The starting design was a 68-residue minibinder directed at the UPF0102 protein EubceDRAFT1_0447 from Clostridia.

Starting binder: RRVRIEIHFRGKFSRREVRRMFRAQLRRFYRAERRGESKNLGAFRILRASGRLNPDGSATITFELEVQ

Target: MNKRKIGTDYEEQAARYLEEQGLRLLSRNYRCRIGEIDLVAFEPATKTVAFVEVKYRTDAEAGLPEEAVTEGKQRTICRVADHYRMRKHLGDDYSFRFDVIAIQGQSLRYYKNAFDYI

A model of the two together, with the target as the first chain:
Amino acid sequence: MNKRKIGTDYEEQAARYLEEQGLRLLSRNYRCRIGEIDLVAFEPATKTVAFVEVKYRTDAEAGLPEEAVTEGKQRTICRVADHYRMRKHLGDDYSFRFDVIAIQGQSLRYYKNAFDYI
Amino acid sequence: RRVRIEIHFRGKFSRREVRRMFRAQLRRFYRAERRGESKNLGAFRILRASGRLNPDGSATITFELEVQ
């Protein structure tokens, strides 16, 4: 059994989940001067590049509200996504979206198209 | 151990659309289950699966898995 020591590696769990969903990982921890995007993945079925924020919480944080990303963080992600699209020469024949994966205890919540470009 | 996965789709959906989305997700999980340890959670088995049209029009698809 290939039991990973990933109880604390939530980005790896998220990346593997995205691959199960049929997405191809393009980048992990994409960084530029403006900020960072946790995961960038490609969904071939829709020709869509997903920019994914990964959040995690302990089990002790029960009763949590929405897994919202703050407006400030959303703006940062959008600017880094702009940088990615320019750097990789991704044109109008690709679609783009912003997703969130929230992991808490033995639960994973995947919010597809969690926020709009701003 | 048991793992819960929820997939949330923002928007307004019909019941037919939710059924289609659920079947697509179920197909993806069955494909992953047949592959076993090859990709993600390691070997797992699907215990429960459901698709729900929420009151606000959004959709939620839920899986409960037994991870080995």

All structures, and every verdict on whether binding rose, fell or held, came from computation rather than measurement.

The binder's first strand paired with a target strand, with backbone hydrogen bonds running from binder Arg4, Glu6 and His8 to target Gln106, Leu108, Tyr110 and Lys112. Binder Glu6 and Arg10 added salt bridges to target Arg109 and Asp116, respectively. Alongside lay a target helix, whose Gln21 met binder Gln25 and Arg28 and whose Arg16 met binder Asn40. Each variant was compared with the parent sequence, the best binder up to that point.

## Variant 1: positions 10 and 32

Together, p.Arg10Ile and p.Ala32Gly left predicted binding about unchanged and were not kept. The loop residue Arg10 lost its salt bridge to target Asp116, and in a different pose Ile10 bonded through its backbone to target Gln106. Neither alanine nor glycine at helix position 32 made lasting contact. The contacts did not explain the even result.

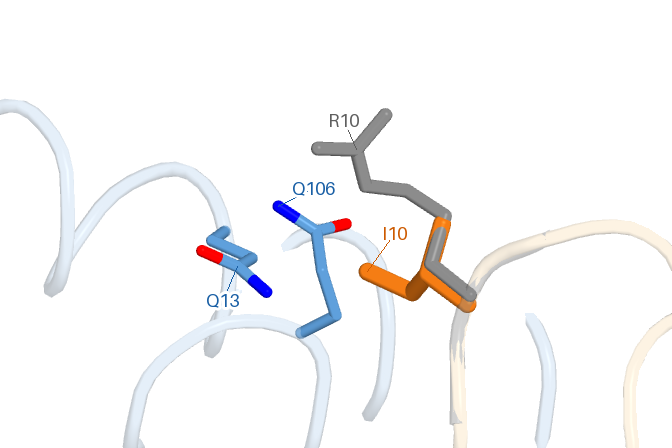
Replacement p.Arg10Ile near target Gln13 and Gln106, with the old binder overlaid on the new pose (old side chain gray, new orange, target residues blue). In every panel, a dashed line is a polar contact in that particular model; some don't hold up in repeat predictions, and the text doesn't count them.

## Variant 2: position 32

On its own, p.Ala32Ile gave a large predicted gain and entered the parent sequence. Alanine in the binder's first helix had made no lasting contact, whereas isoleucine rested against target Glu20. The larger side chain probably bridged a gap between the helices.

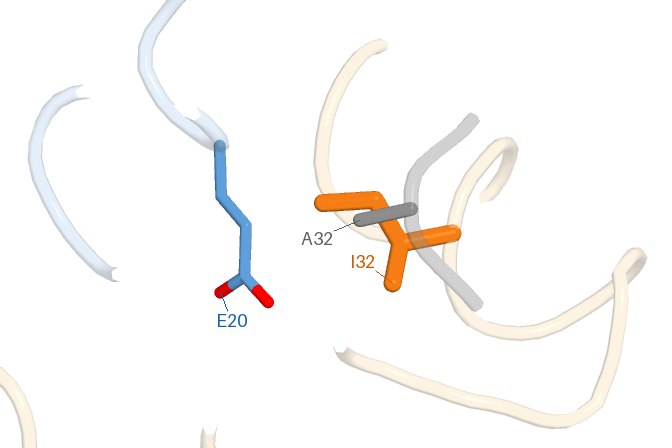
Replacement p.Ala32Ile beside target Glu20.

## Variant 3: positions 2 and 25

The variant with p.Arg2His and p.Gln25Thr was a poorer predicted binder and was dropped. Strand position 2 only grazed target Gln106 with either residue. In the helix, Gln25 had hydrogen-bonded to target Gln21, which the shorter threonine scarcely reached. That lost bond was a plausible cause, although neither replacement was tested alone.

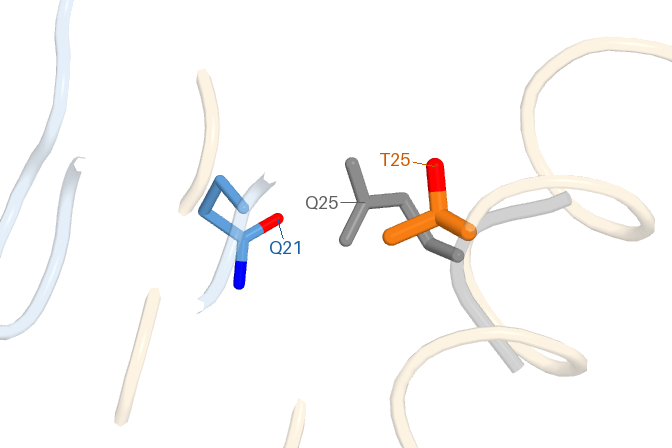
Replacement p.Gln25Thr beside target Gln21.

## Variant 4: position 39

Replacement p.Lys39Leu was predicted to weaken binding greatly and was not kept. The loop lysine had formed a salt bridge with target Glu19. Leucine preserved a backbone hydrogen bond to target Glu20 and lay against target Tyr17 and Glu20, while binder Ile5 gained contact with target Leu108. The added packing apparently could not offset losing both the salt bridge and the bond from binder Asn40 to target Gln13.

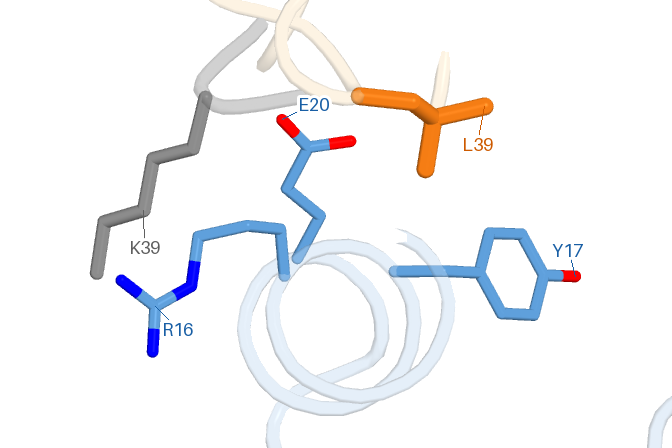
Replacement p.Lys39Leu with target Arg16, Tyr17 and Glu20, the old binder overlaid on the new pose.

## Variant 5: positions 7 and 39

Combining p.Ile7Leu with p.Lys39Tyr scored far below the parent sequence, which stood. Ile7 had leaned on target Lys112, and Lys39 had paired with target Glu19, but the variant could not be placed reliably. Losing the charge may again have mattered, though the altered branching at position 7 could also have contributed.

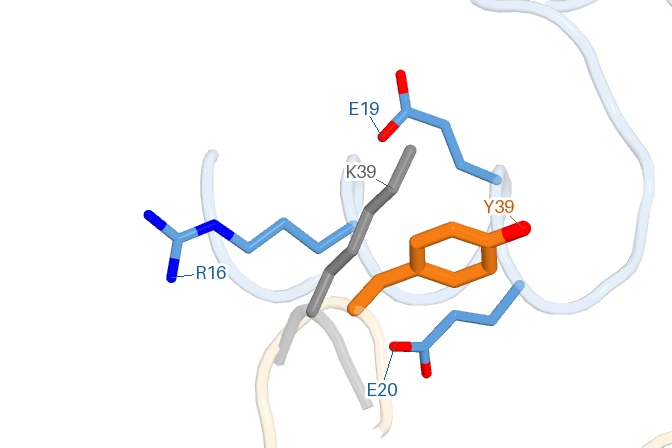
Replacement p.Lys39Tyr with target Arg16, Glu19 and Glu20, the variant overlaid on the earlier pose.

## Variant 6: position 8

Replacement p.His8Tyr brought a large predicted loss and was discarded. Histidine had lain against target Tyr111 while its backbone paired with target Tyr110 and Lys112. In the new pose, tyrosine paired with target Leu108 and touched target Tyr17. The bulkier ring may have fitted the original strand alignment poorly.

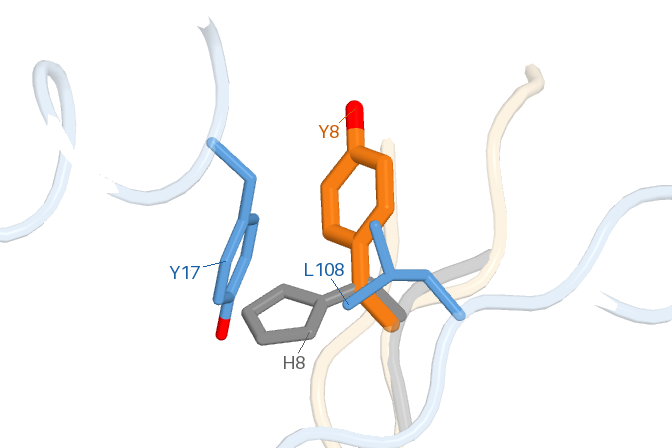
Replacement p.His8Tyr with target Tyr17 and Leu108, the old binder overlaid on the new pose.

## Variant 7: positions 9 and 40

With p.Phe9Val and p.Asn40Val, the design was a much poorer predicted binder, and the pair was rejected. Phe9 had contacted target Lys112, and Asn40 had engaged target Gln13 and Arg16. The binder moved, leaving Val9 brushing target Gln106 and Ser107, and Val40 against target Glu66 and Tyr111. Valine lacks asparagine's hydrogen-bonding amide, but this variant alone could not separate the two effects.

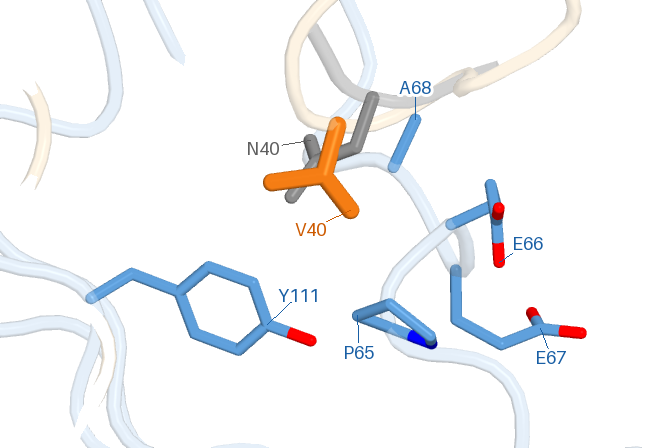
Replacement p.Asn40Val with target residues including Glu66 and Tyr111, the old binder overlaid on the new pose.

## Variant 8: positions 6 and 10

The pair p.Glu6Ala and p.Arg10Tyr scored about level with the parent sequence and was not adopted. The salt bridges to target Arg109 and Asp116 both disappeared. In a different pose, Ala6 held a backbone bond to target Tyr110, while Tyr10 bonded to the backbone of target Gln106 and rested on target Leu108. The new arrangement may have compensated, so the tie said little about the bridges' value in the original pose.

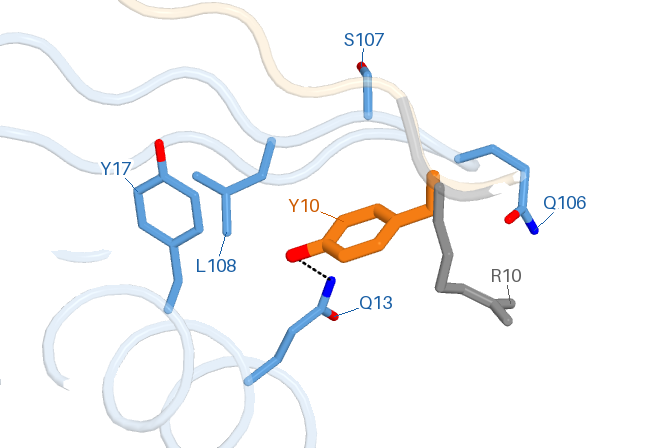
Replacement p.Arg10Tyr with target residues including Gln106 and Leu108, the old binder overlaid on the new pose.

## Variant 9: position 32

Replacement p.Ile32Arg was predicted to weaken binding sharply, so isoleucine stayed. It had sat against target Glu20, whereas arginine yielded no dependable placement. Although a positive charge might seem suited to a glutamate neighbour, this site appeared to prefer compact nonpolar packing.

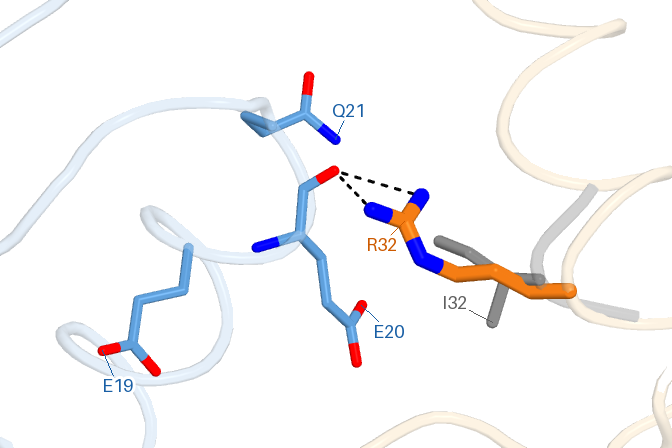
Replacement p.Ile32Arg near target Glu19, Glu20 and Gln21.

## Variant 10: position 40

For p.Asn40Asp, the result was a large predicted loss, and asparagine was retained. It had hydrogen-bonded to the backbone of target Gln13, but with aspartate the binder's position was uncertain. Aspartate is similar in size, yet its side chain cannot donate a hydrogen bond, which may explain the loss.

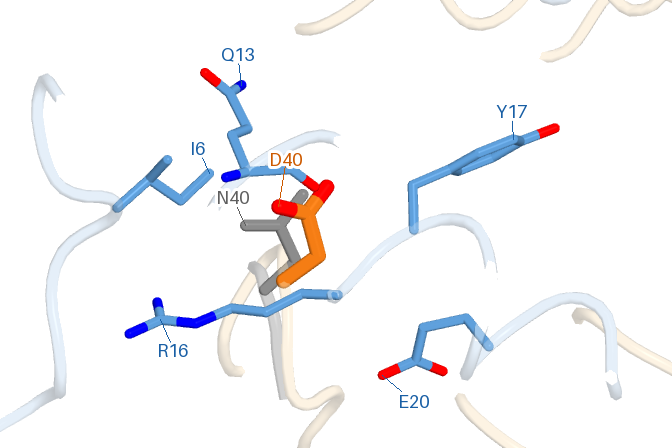
Replacement p.Asn40Asp with target residues including Gln13, Arg16 and Glu20.

## Variant 11: position 6

Replacement p.Glu6Met made a far poorer predicted binder and was dropped. The salt bridge to target Arg109 and the backbone bond to target Leu108 vanished, and methionine settled against target Tyr110 and Lys112 in another pose. The charge pair probably helped align the strand, although variant 8 had lost it without an overall penalty.

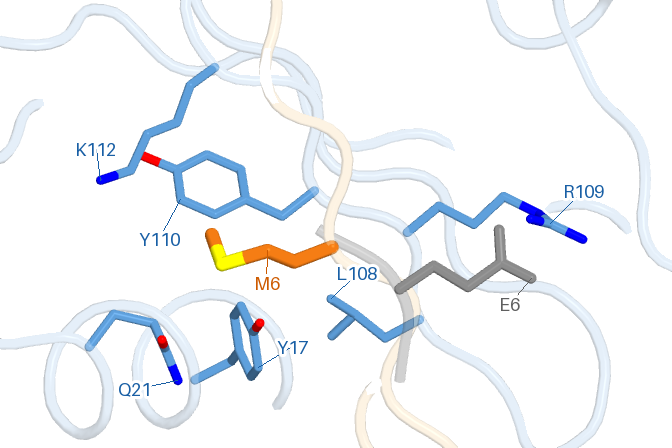
Replacement p.Glu6Met with target residues including Arg109, Tyr110 and Lys112.

## Variant 12: position 8

The p.His8Met variant scored far below the parent sequence and was set aside. No reliable arrangement replaced histidine's backbone pairing and its contact with target Tyr111. Since both a larger ring and a flexible chain fared badly, a small polar ring seemed to suit this position.

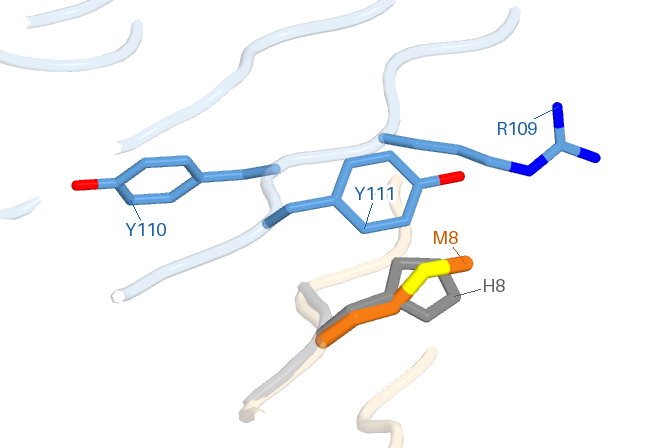
Replacement p.His8Met near target Arg109, Tyr110 and Tyr111.

## Variant 13: position 37

Replacement p.Glu37Arg was predicted to strengthen binding greatly and was carried forward. Neither loop residue touched the target consistently. Elsewhere, binder Val3 and Ile5 gained packing against target Gln106 and Leu108, respectively, and binder Arg4 exchanged a backbone bond to target Gln106 for one to target Ser107. Direct contacts did not explain the gain, so the charge reversal may have acted through loop shape or longer-range electrostatics.

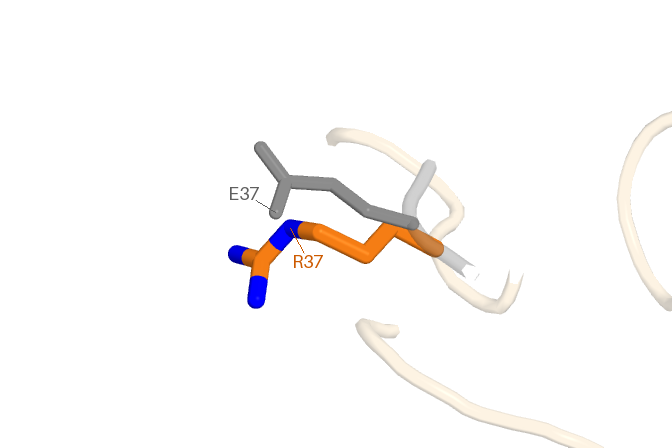
Replacement p.Glu37Arg, with no target residue near enough to draw.

## Variant 14: positions 9 and 29

Together, p.Phe9Val and p.Phe29Val made a better predicted binder, which became the parent sequence. Val9 preserved the contact with target Lys112, while helix position 29 lost its faint touch on target Gln21. Binder Ile7 gained packing with target Tyr110, binder Arg10 added a hydrogen bond to target Asn113, and binder Ile32 again met target Glu20. Neither replacement could be credited alone, but the tolerance of Val9 here pointed toward p.Asn40Val as the trouble in variant 7.

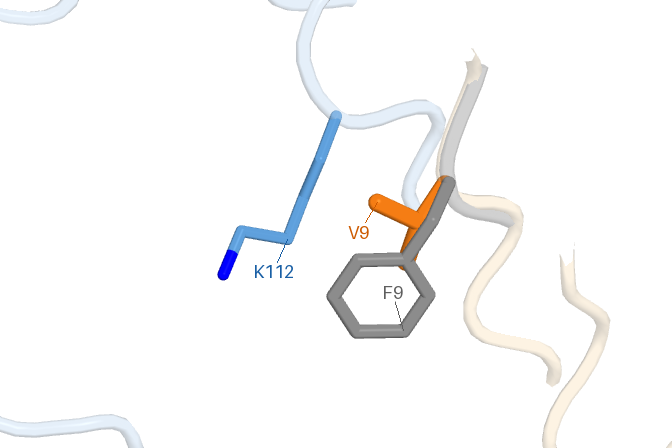
Replacement p.Phe9Val beside target Lys112.

## Variant 15: position 10

Replacement p.Arg10Asn caused a large predicted loss and was not kept. Arginine had hydrogen-bonded to target Lys112 and Asn113, stretched along target Asn113, Ala114 and Phe115, and paired with target Asp116. The short, neutral asparagine presumably could not sustain this network and ended up at target Gln106. All three variants altering Arg10 changed pose, though the earlier two, each with a second replacement and a different parent sequence, had scored about level.

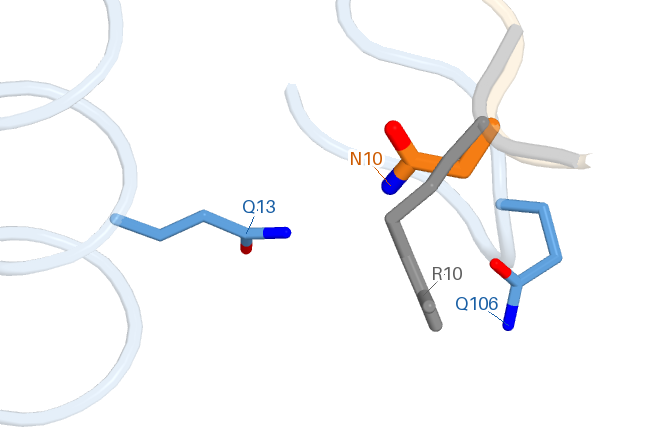
Replacement p.Arg10Asn with target Gln13 and Gln106, the old binder overlaid on the new pose.

## Variant 16: position 51

With p.Gly51Pro, predicted binding was essentially preserved, and the parent sequence stayed as it was. Proline often disrupts strands, but this position in the binder's second strand made no lasting target contact with either residue, which may explain the tolerance.

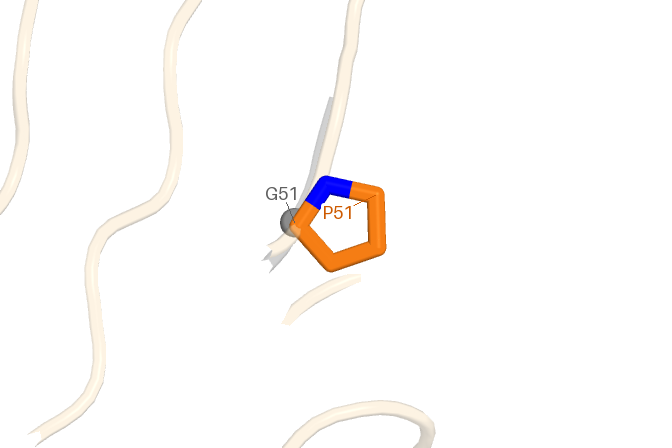
Replacement p.Gly51Pro, with no target residue near enough to draw.

## The final design and the target's preferences

Variant 14 was the best overall. It carried p.Phe9Val, p.Phe29Val, p.Ala32Ile and p.Glu37Arg and was a far better predicted binder than the start.

Final binder: RRVRIEIHVRGKFSRREVRRMFRAQLRRVYRIERRGRSKNLGAFRILRASGRLNPDGSATITFELEVQ

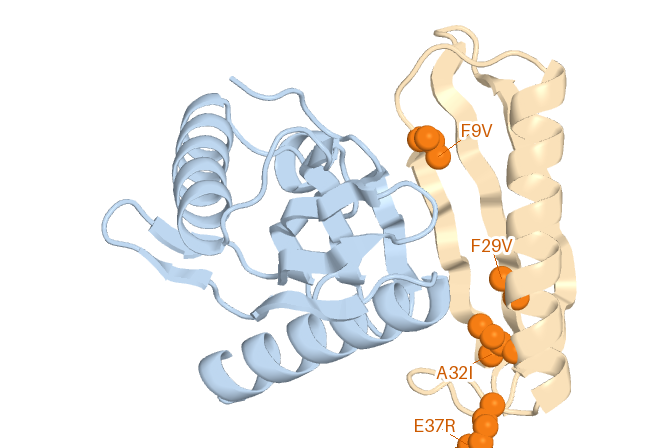
The final complex, with the target pale blue, the binder pale orange and side chains differing from the start as orange spheres.

Along the target strand, the predictions favored backbone pairing through binder positions 4, 6, 8 and 10, with side chains that appeared to fix the alignment: an acidic Glu6 for target Arg109, a compact His8 ring for target Tyr111, and a long, positive Arg10 for the target loop from Asn113 to Asp116. Between these, the nonpolar binder residues Ile5, Ile7 and Val9 supplied packing.

Against the target helix, they favored binder amides at positions 25 and 40 to bond with target Gln21 and Gln13, a branched nonpolar residue at 32 against target Glu20, and lysine at 39. Arginine was preferred over glutamate at binder position 37 despite making no steady contact. The predictions argued against a charged residue at 32 or 40, a hydrophobic one at 39, and isolated replacements at 6, 8 or 10, each of which displaced the binder or left its placement uncertain.